# Mutations in an antibody Fv designed against a DUF370 protein

The target is a DUF370 domain-containing protein from Eubacteriales.

Target sequence: MYLYLGQSVVLPHREILAIFDLDNASWAYKTREFLERAEREGRSVWLTDDLPRSFILAGDGKSPPTVYLSSLSPSALVSRAERNSFE

Starting Fv, numbered sequentially along each chain: VH: QVQLVQSGAEMKKPGASVKVSCKASGYTILYNQIHWVRQAPGQGLEWMGWINIVFGVTNYAQKFQDWVTMTRDTSINTAYMELRLRSDDTAVYYCARQVFRQGAYALLDWGQGTLVTVSS VL: DIQMTQSPSFLSASVGDRVTITCRASQGIGKALAWYQQKPGKAPKLLIYAASYLQRGVPSRFGGSGSGTEFTLTISSLQPEDFATYYCQQMGALTSTFGPGTKVEIK

The predicted pose of the binder on its target:
Amino acid sequence: MYLYLGQSVVLPHREILAIFDLDNASWAYKTREFLERAEREGRSVWLTDDLPRSFILAGDGKSPPTVYLSSLSPSALVSRAERNSFE
Amino acid sequence: QVQLVQSGAEMKKPGASVKVSCKASGYTILYNQIHWVRQAPGQGLEWMGWINIVFGVTNYAQKFQDWVTMTRDTSINTAYMELRLRSDDTAVYYCARQVFRQGAYALLDWGQGTLVTVSS
Amino acid sequence: DIQMTQSPSFLSASVGDRVTITCRASQGIGKALAWYQQKPGKAPKLLIYAASYLQRGVPSRFGGSGSGTEFTLTISSLQPEDFATYYCQQMGALTSTFGPGTKVEIK
Repeated sequence: MYLYLGQSVVLPHREILAIFDLDNASWAYKTREFLERAEREGRSVWLTDDLPRSFILAGDGKSPPTVYLSSLSPSALVSRAERNSFE
Repeated sequence: QVQLVQSGAEMKKPGASVKVSCKASGYTILYNQIHWVRQAPGQGLEWMGWINIVFGVTNYAQKFQDWVTMTRDTSINTAYMELRLRSDDTAVYYCARQVFRQGAYALLDWGQGTLVTVSS
Repeated sequence: DIQMTQSPSFLSASVGDRVTITCRASQGIGKALAWYQQKPGKAPKLLIYAASYLQRGVPSRFGGSGSGTEFTLTISSLQPEDFATYYCQQMGALTSTFGPGTKVEIK
């Protein structure tokens, strides 16, 4: 019941609010503004030394979410979650 | 493997400004925070602030809020620290690259340091 | 800003000694603490991250422990190349802080 985000970070599914793809477009103005605000407020966690391919919102829904920037694509994140049922 | 190469030593007078550069080379483009840390002769390490290269967001130690400006130029993979100098600002100035490992940040890659000498 | 202290400030030791350096934070920082070694004329070198994890290439005689406000760096058997100054750094807040350093010299 956990999602691997990269760099040995694993979160329970219940903490995952949303997963966003960064690969398929220039970052929209509102997406960039959202990520910049998270960085300024100390809410971002950069799990990659390379260009991030996704960001993951995590939290309890009451406070501003933590934003994880991952080198894993959204499909890679989902694929890892689907594999862990019997292994 | 990341190499951070800083600009050369500088001799300045009080009241002048200095702008130290920090360029990443090798295989890595900077996407993380770059930290600036100084060390006066015979003294300990003093954290000055960081800049996030992607967004240009900065955070400075309270001591440096009105003195330092950190900028970057993403087209040449370079971070800058500019400081309005006083006579007690003689120090070696380091840049360092932040990494995230095992749930915490640390400064893994360091530039070679830039000596800035302030003389009257 | 979070204040950091280290003890001792200065340490005289012999090759083979066990060395312990303590670092304290003014507020809880979880495990967001790193340790660095610095030799004269050189940039600092990362030894320990996340309070207790050894950076690649660092000898196993180095160890770290602690959480919250109190942290230790231990060198189990001091070697000639370990004579240096050691710094802790908190990375648990928006701004960061180094400890004042501990100089380890040959007795």

All structures, and all gains, losses and neutral effects described here, are computed rather than measured.

## 1. Light-chain L94Y

Light-chain Leu94, in CDR-L3, only grazes target Arg40 and Gly42. With L94Y, predicted binding stays about level with the starting design, which remains the reference. The tyrosine hydrogen-bonds to the Arg40 backbone and rests on Gly42, but these peripheral contacts appear to add little.

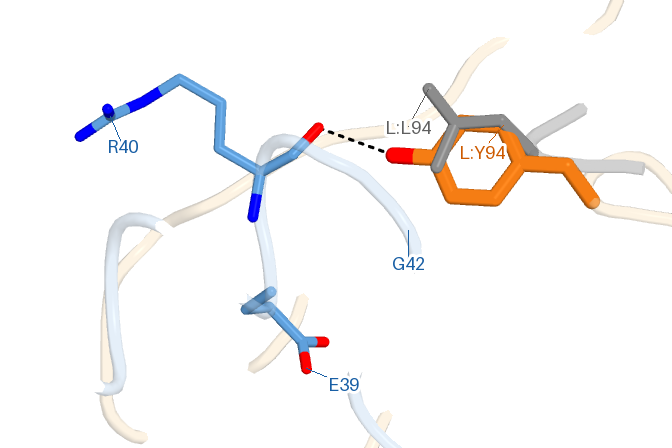
Light-chain L94Y beside target Glu39, Arg40 and Gly42, with the old side chain gray, the new one orange and target residues blue. Dashes in these pictures mark polar contacts in a single prediction; a bond that most other predictions lack is treated as absent in the text.

## 2. Heavy-chain V57F

Heavy-chain Val57, in CDR-H2, lies against Glu39 and Arg40 on a target helix. With V57F introduced, predicted affinity falls sharply, and the reference is retained. The candidate has no reliable bound arrangement, perhaps because a ring cannot reproduce the compact fit of valine.

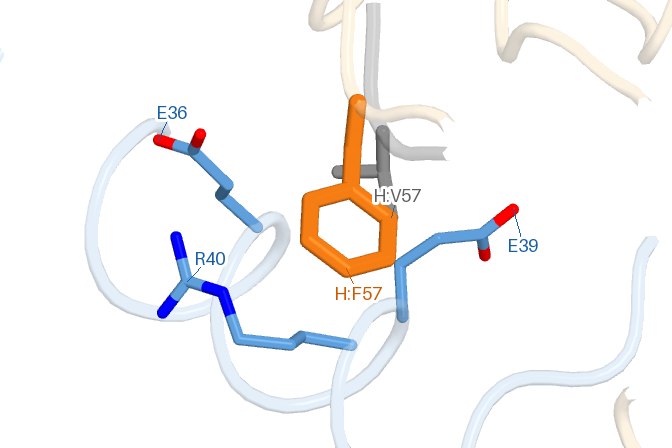
Heavy-chain V57F with target Glu36, Glu39 and Arg40.

## 3. Heavy-chain F100Y

Heavy-chain Phe100, in CDR-H3, contacts a hydrophobic patch of target Val9, Val45 and Leu47. The predicted outcome of F100Y is no real change in binding, so the reference stands. Tyrosine meets the same residues, and its hydroxyl seems tolerated without contributing.

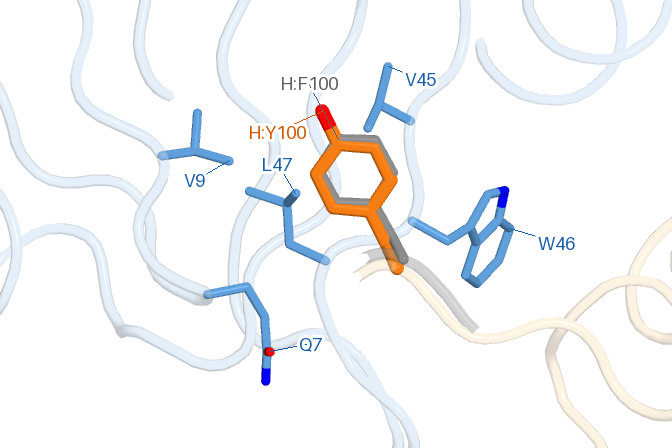
Heavy-chain F100Y with target Val9, Val45 and Leu47.

## 4. Light-chain A32S

Light-chain Ala32, in CDR-L1, has no persistent contact with the target. No appreciable effect on affinity is expected from A32S, and it is not adopted. Serine is likewise out of reach, which probably explains the result.

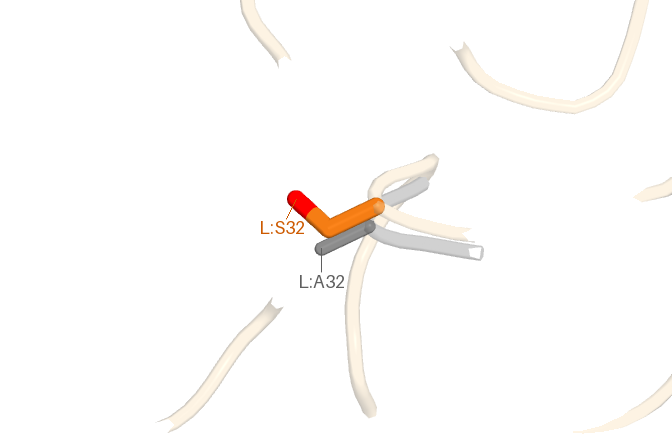
Light-chain A32S, with no target residue near enough to be drawn.

## 5. Heavy-chain V57S

This candidate puts serine in place of heavy-chain Val57, which packs against target Glu39 and Arg40. V57S greatly weakens predicted binding and is discarded. No dependable complex emerges. Since both a larger and a smaller, polar residue fare badly, the site may need valine's particular size and nonpolar surface.

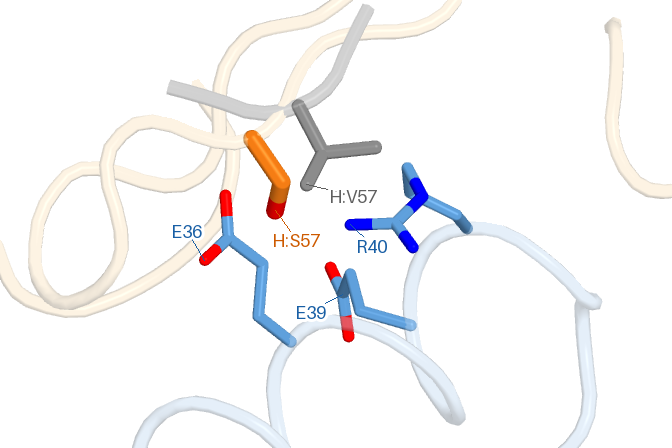
Heavy-chain V57S with target Glu36, Glu39 and Arg40.

## 6. Heavy-chain F55K

Heavy-chain Phe55, in CDR-H2, sits among target Trp27, Trp46 and the helical residues Arg32, Leu35, Glu36 and Glu39. In this binder, F55K severely reduces predicted binding, leaving the reference unchanged. The binding mode becomes uncertain. Despite the nearby glutamates, a flexible, charged chain is probably a poor substitute for the ring's broad packing surface.

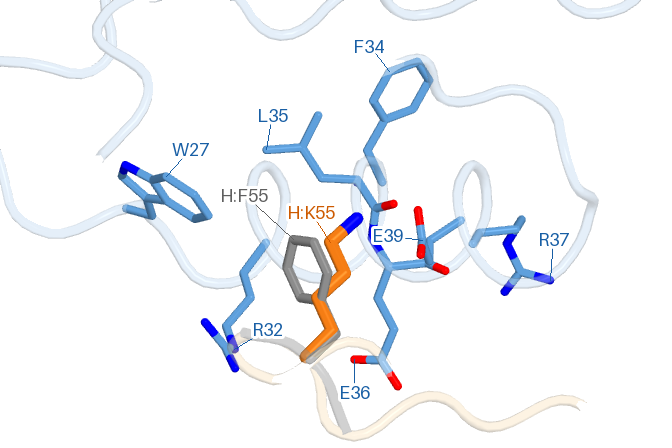
Heavy-chain F55K laid onto the reference pose, with target Trp27, Arg32, Leu35, Glu36 and Glu39.

## 7. Light-chain L94E

Glutamate here replaces light-chain Leu94, which lightly brushes target Arg40 and Gly42. Predicted binding drops steeply with L94E, and the reference is kept. The candidate cannot be placed on the target with any certainty. As tyrosine is tolerated, charge is the likelier cause than size, possibly through repulsion from target Glu39.

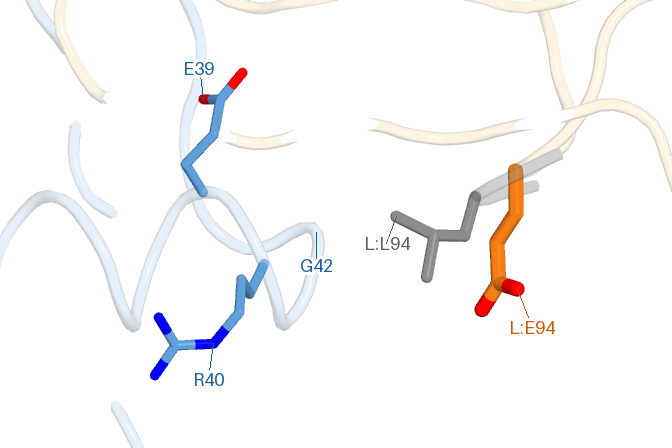
Light-chain L94E with target Glu39, Arg40 and Gly42.

## 8. Heavy-chain V54F

Heavy-chain Val54, in CDR-H2, touches target Trp27 and Trp46, and its backbone hydrogen-bonds to Arg32. With V54F introduced, predicted affinity rises greatly, and this candidate becomes the reference. Phenylalanine keeps both tryptophans and extends to Leu51 and Pro52. Target Arg32 loses that hydrogen bond and its contact with heavy-chain Phe55, but fuller coverage of the hydrophobic surface apparently outweighs this.

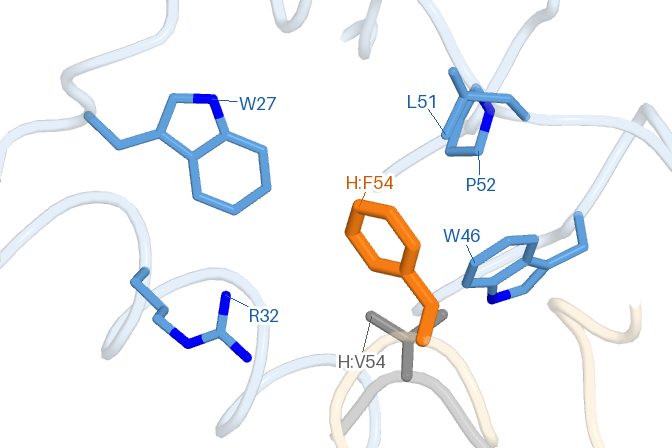
Heavy-chain V54F with target Trp27, Arg32, Trp46, Leu51 and Pro52.

## 9. Heavy-chain N52R

Heavy-chain Asn52, in CDR-H2, contacts and hydrogen-bonds to target Glu39. The predicted outcome of N52R is a gain in binding, and it joins V54F in the reference. Arginine forms a salt bridge with Glu39 and lies against Trp46, plausibly suiting a site where an acid adjoins an aromatic ring.

Neighbouring contacts shift and may also contribute. Heavy-chain Tyr31 gains target Trp46 and Pro52, heavy-chain Asn32 exchanges Trp46 packing for a hydrogen bond to the Asp49 backbone, and heavy-chain Phe54 leaves Trp46 and Leu51.

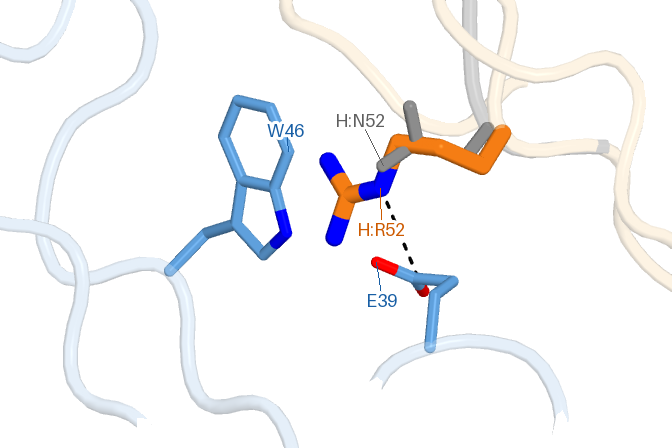
Heavy-chain N52R with target Glu39 and Trp46.

## 10. Heavy-chain F55K

In the updated reference, heavy-chain Phe55 rests on target Arg32, Leu35, Glu36 and Glu39. The expected effect of F55K on affinity is strongly detrimental, and it is rejected. Again no trustworthy complex results, suggesting that V54F and N52R do not relieve the need for this ring.

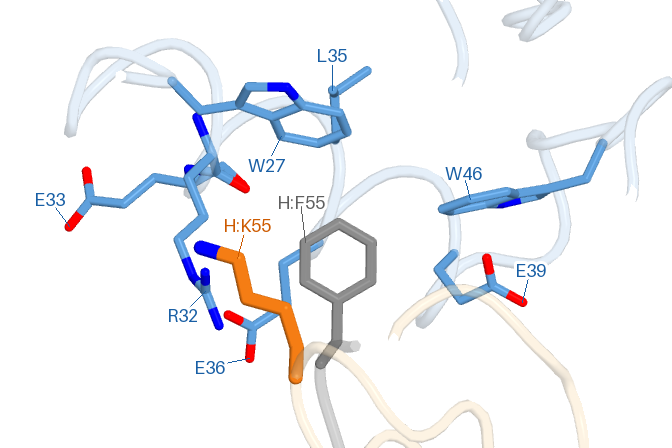
Heavy-chain F55K laid onto the reference pose, with target Trp27, Arg32, Leu35, Glu36, Glu39 and Trp46.

## 11. Heavy-chain V57W

Heavy-chain Val57 now contacts target Glu36 as well as Glu39 and Arg40. V57W weakens predicted binding considerably, so valine stays. Tryptophan retains only Arg40. Heavy-chain Phe54 regains target Trp46, but heavy-chain Trp50 loses Glu39 and heavy-chain Gln102 loses its backbone hydrogen bond to Gln7. The bulky ring may displace the binder, consistent with a close fit around valine.

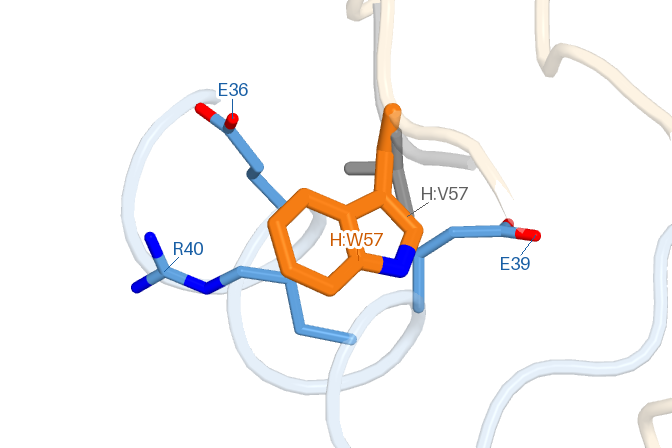
Heavy-chain V57W with target Glu36, Glu39 and Arg40.

## 12. Heavy-chain R101K

Heavy-chain Arg101, in CDR-H3, forms a salt bridge with Asp49 in a target loop. In this binder, R101K does not appreciably alter predicted binding, and the reference is unchanged. Lysine lacks the bridge and only skims target Gln7. The ion pair thus seems dispensable, at least while the positive charge is kept.

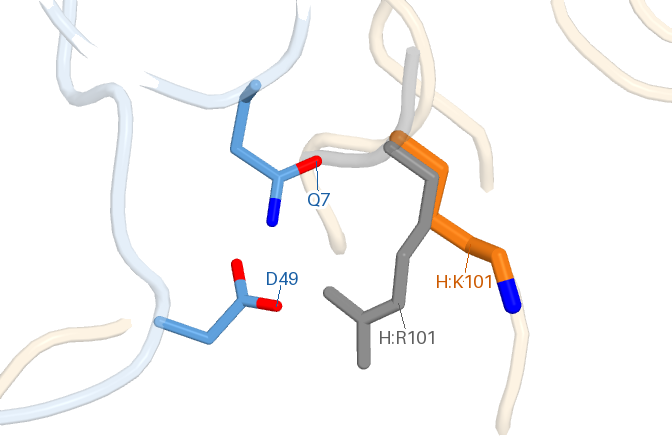
Heavy-chain R101K with target Gln7 and Asp49.

## 13. Heavy-chain Y31G

Heavy-chain Tyr31, in CDR-H1, covers target Trp46, Asp50, Leu51 and Pro52. Predicted binding goes down with Y31G, which is not carried forward. Glycine makes only glancing contact with target Trp46, Thr48, Asp49 and Asp50.

Heavy-chain Leu30 and Phe54 pick up target Leu51, and heavy-chain Phe55 trades Glu39 for Trp46, while heavy-chain Gln102 loses its hydrogen bonds to Gln7 and Ser8. This rearrangement apparently cannot make up for the missing ring.

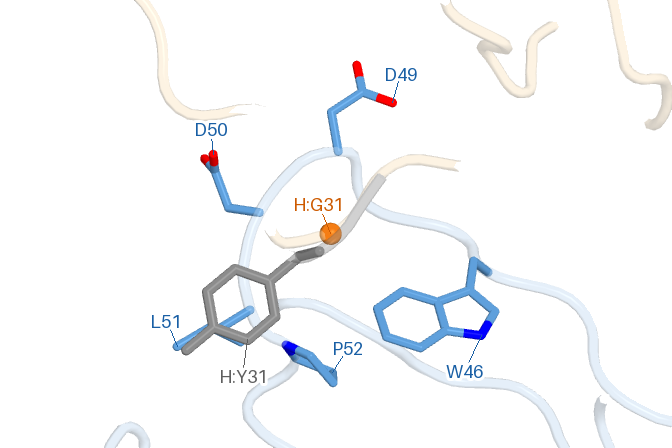
Heavy-chain Y31G with target Trp46, Asp49, Asp50, Leu51 and Pro52.

## 14. Heavy-chain F100M

Heavy-chain Phe100 now packs against target Gln7, Val9, Val45 and Leu47, with a backbone hydrogen bond to Asp49. With F100M introduced, predicted affinity rises, and the mutation enters the reference. Methionine keeps Gln7, Leu47 and the hydrogen bond, exchanging the valines for Trp46. A flexible nonpolar chain may follow this surface better than a rigid ring.

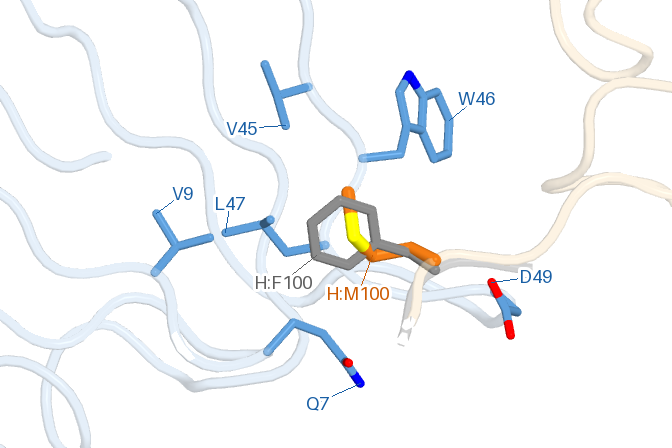
Heavy-chain F100M with target Gln7, Val9, Val45, Trp46, Leu47 and Asp49.

## 15. Heavy-chain R97N

Heavy-chain Arg97, in CDR-H3, forms a salt bridge with target Asp49 in the starting design but is only marginally in contact with it in the reference. The predicted outcome of R97N is a loss of binding, so arginine is retained. Asparagine makes no lasting target contact. Heavy-chain Tyr27 also loses its hydrogen bonds to target Asp50 and the Asp49 backbone, and heavy-chain Trp50 loses Glu39. Arginine may act indirectly, supporting the binder's loops or offsetting nearby negative charge.

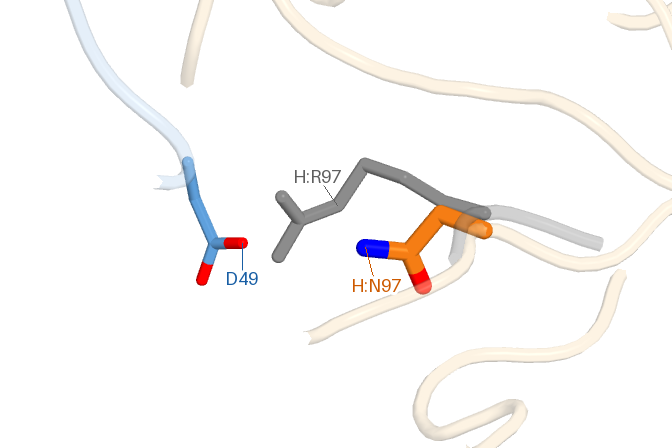
Heavy-chain R97N with target Asp49.

## 16. Heavy-chain M100E

Heavy-chain Met100 contacts target Gln7, Trp46 and Leu47, and its backbone hydrogen-bonds to Asp49. The expected effect of M100E on affinity is detrimental, and methionine is kept. Glutamate preserves these contacts except for Trp46. A carboxylate is probably ill suited to a largely nonpolar patch beside the acidic Asp49.

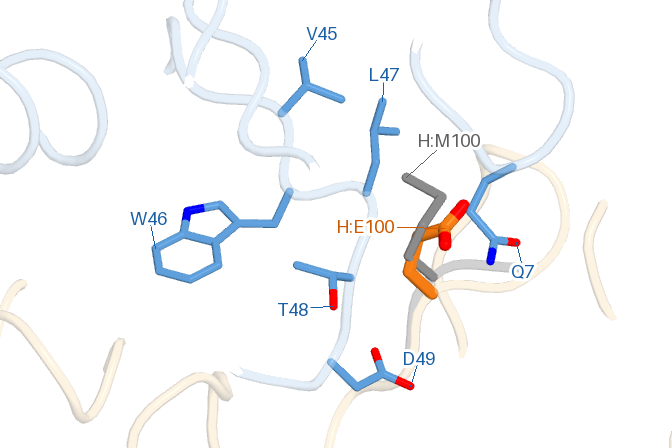
Heavy-chain M100E with target Gln7, Trp46, Leu47 and Asp49.

## Final design and target preferences

The best design is candidate 14, carrying heavy-chain N52R + V54F + F100M. Its modelled interface is well defined, and its predicted binding is far stronger than that of the starting Fv.

Final sequence: VH: QVQLVQSGAEMKKPGASVKVSCKASGYTILYNQIHWVRQAPGQGLEWMGWIRIFFGVTNYAQKFQDWVTMTRDTSINTAYMELRLRSDDTAVYYCARQVMRQGAYALLDWGQGTLVTVSS VL: DIQMTQSPSFLSASVGDRVTITCRASQGIGKALAWYQQKPGKAPKLLIYAASYLQRGVPSRFGGSGSGTEFTLTISSLQPEDFATYYCQQMGALTSTFGPGTKVEIK

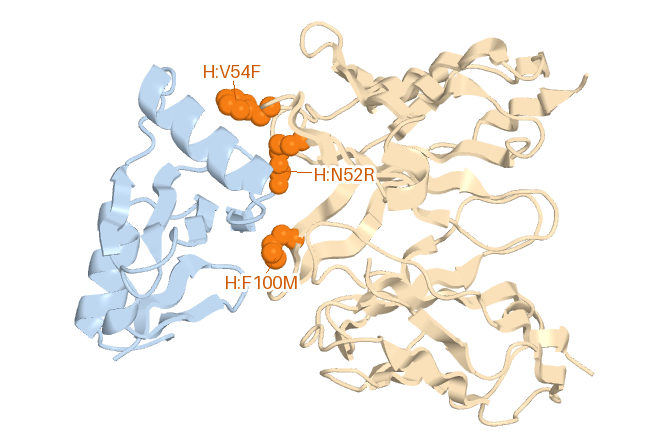
The final complex, with the target pale blue, the binder pale orange and side chains that differ from the start as orange spheres.

The predictions favor an interface carried by the heavy chain. Against the target helix and neighbouring Trp27, they favor phenylalanine at heavy-chain positions 54 and 55, a compact valine at 57, and arginine at 52 to pair with target Glu39. Along the target stretch from Trp46 to Pro52, they favor the ring of heavy-chain Tyr31 and an uncharged, hydrophobic residue at heavy-chain position 100, with methionine the best of those tried. Heavy-chain Arg97 is worth keeping near target Asp49, whereas position 101 accepts lysine as well as arginine.

In the heavy chain, the predictions disfavor lysine at 55, serine or aromatic rings at 57, glycine at 31, asparagine at 97 and glutamate at 100. The light-chain mutations tried offer no predicted gain, and even the peripheral position 94 is best kept free of negative charge.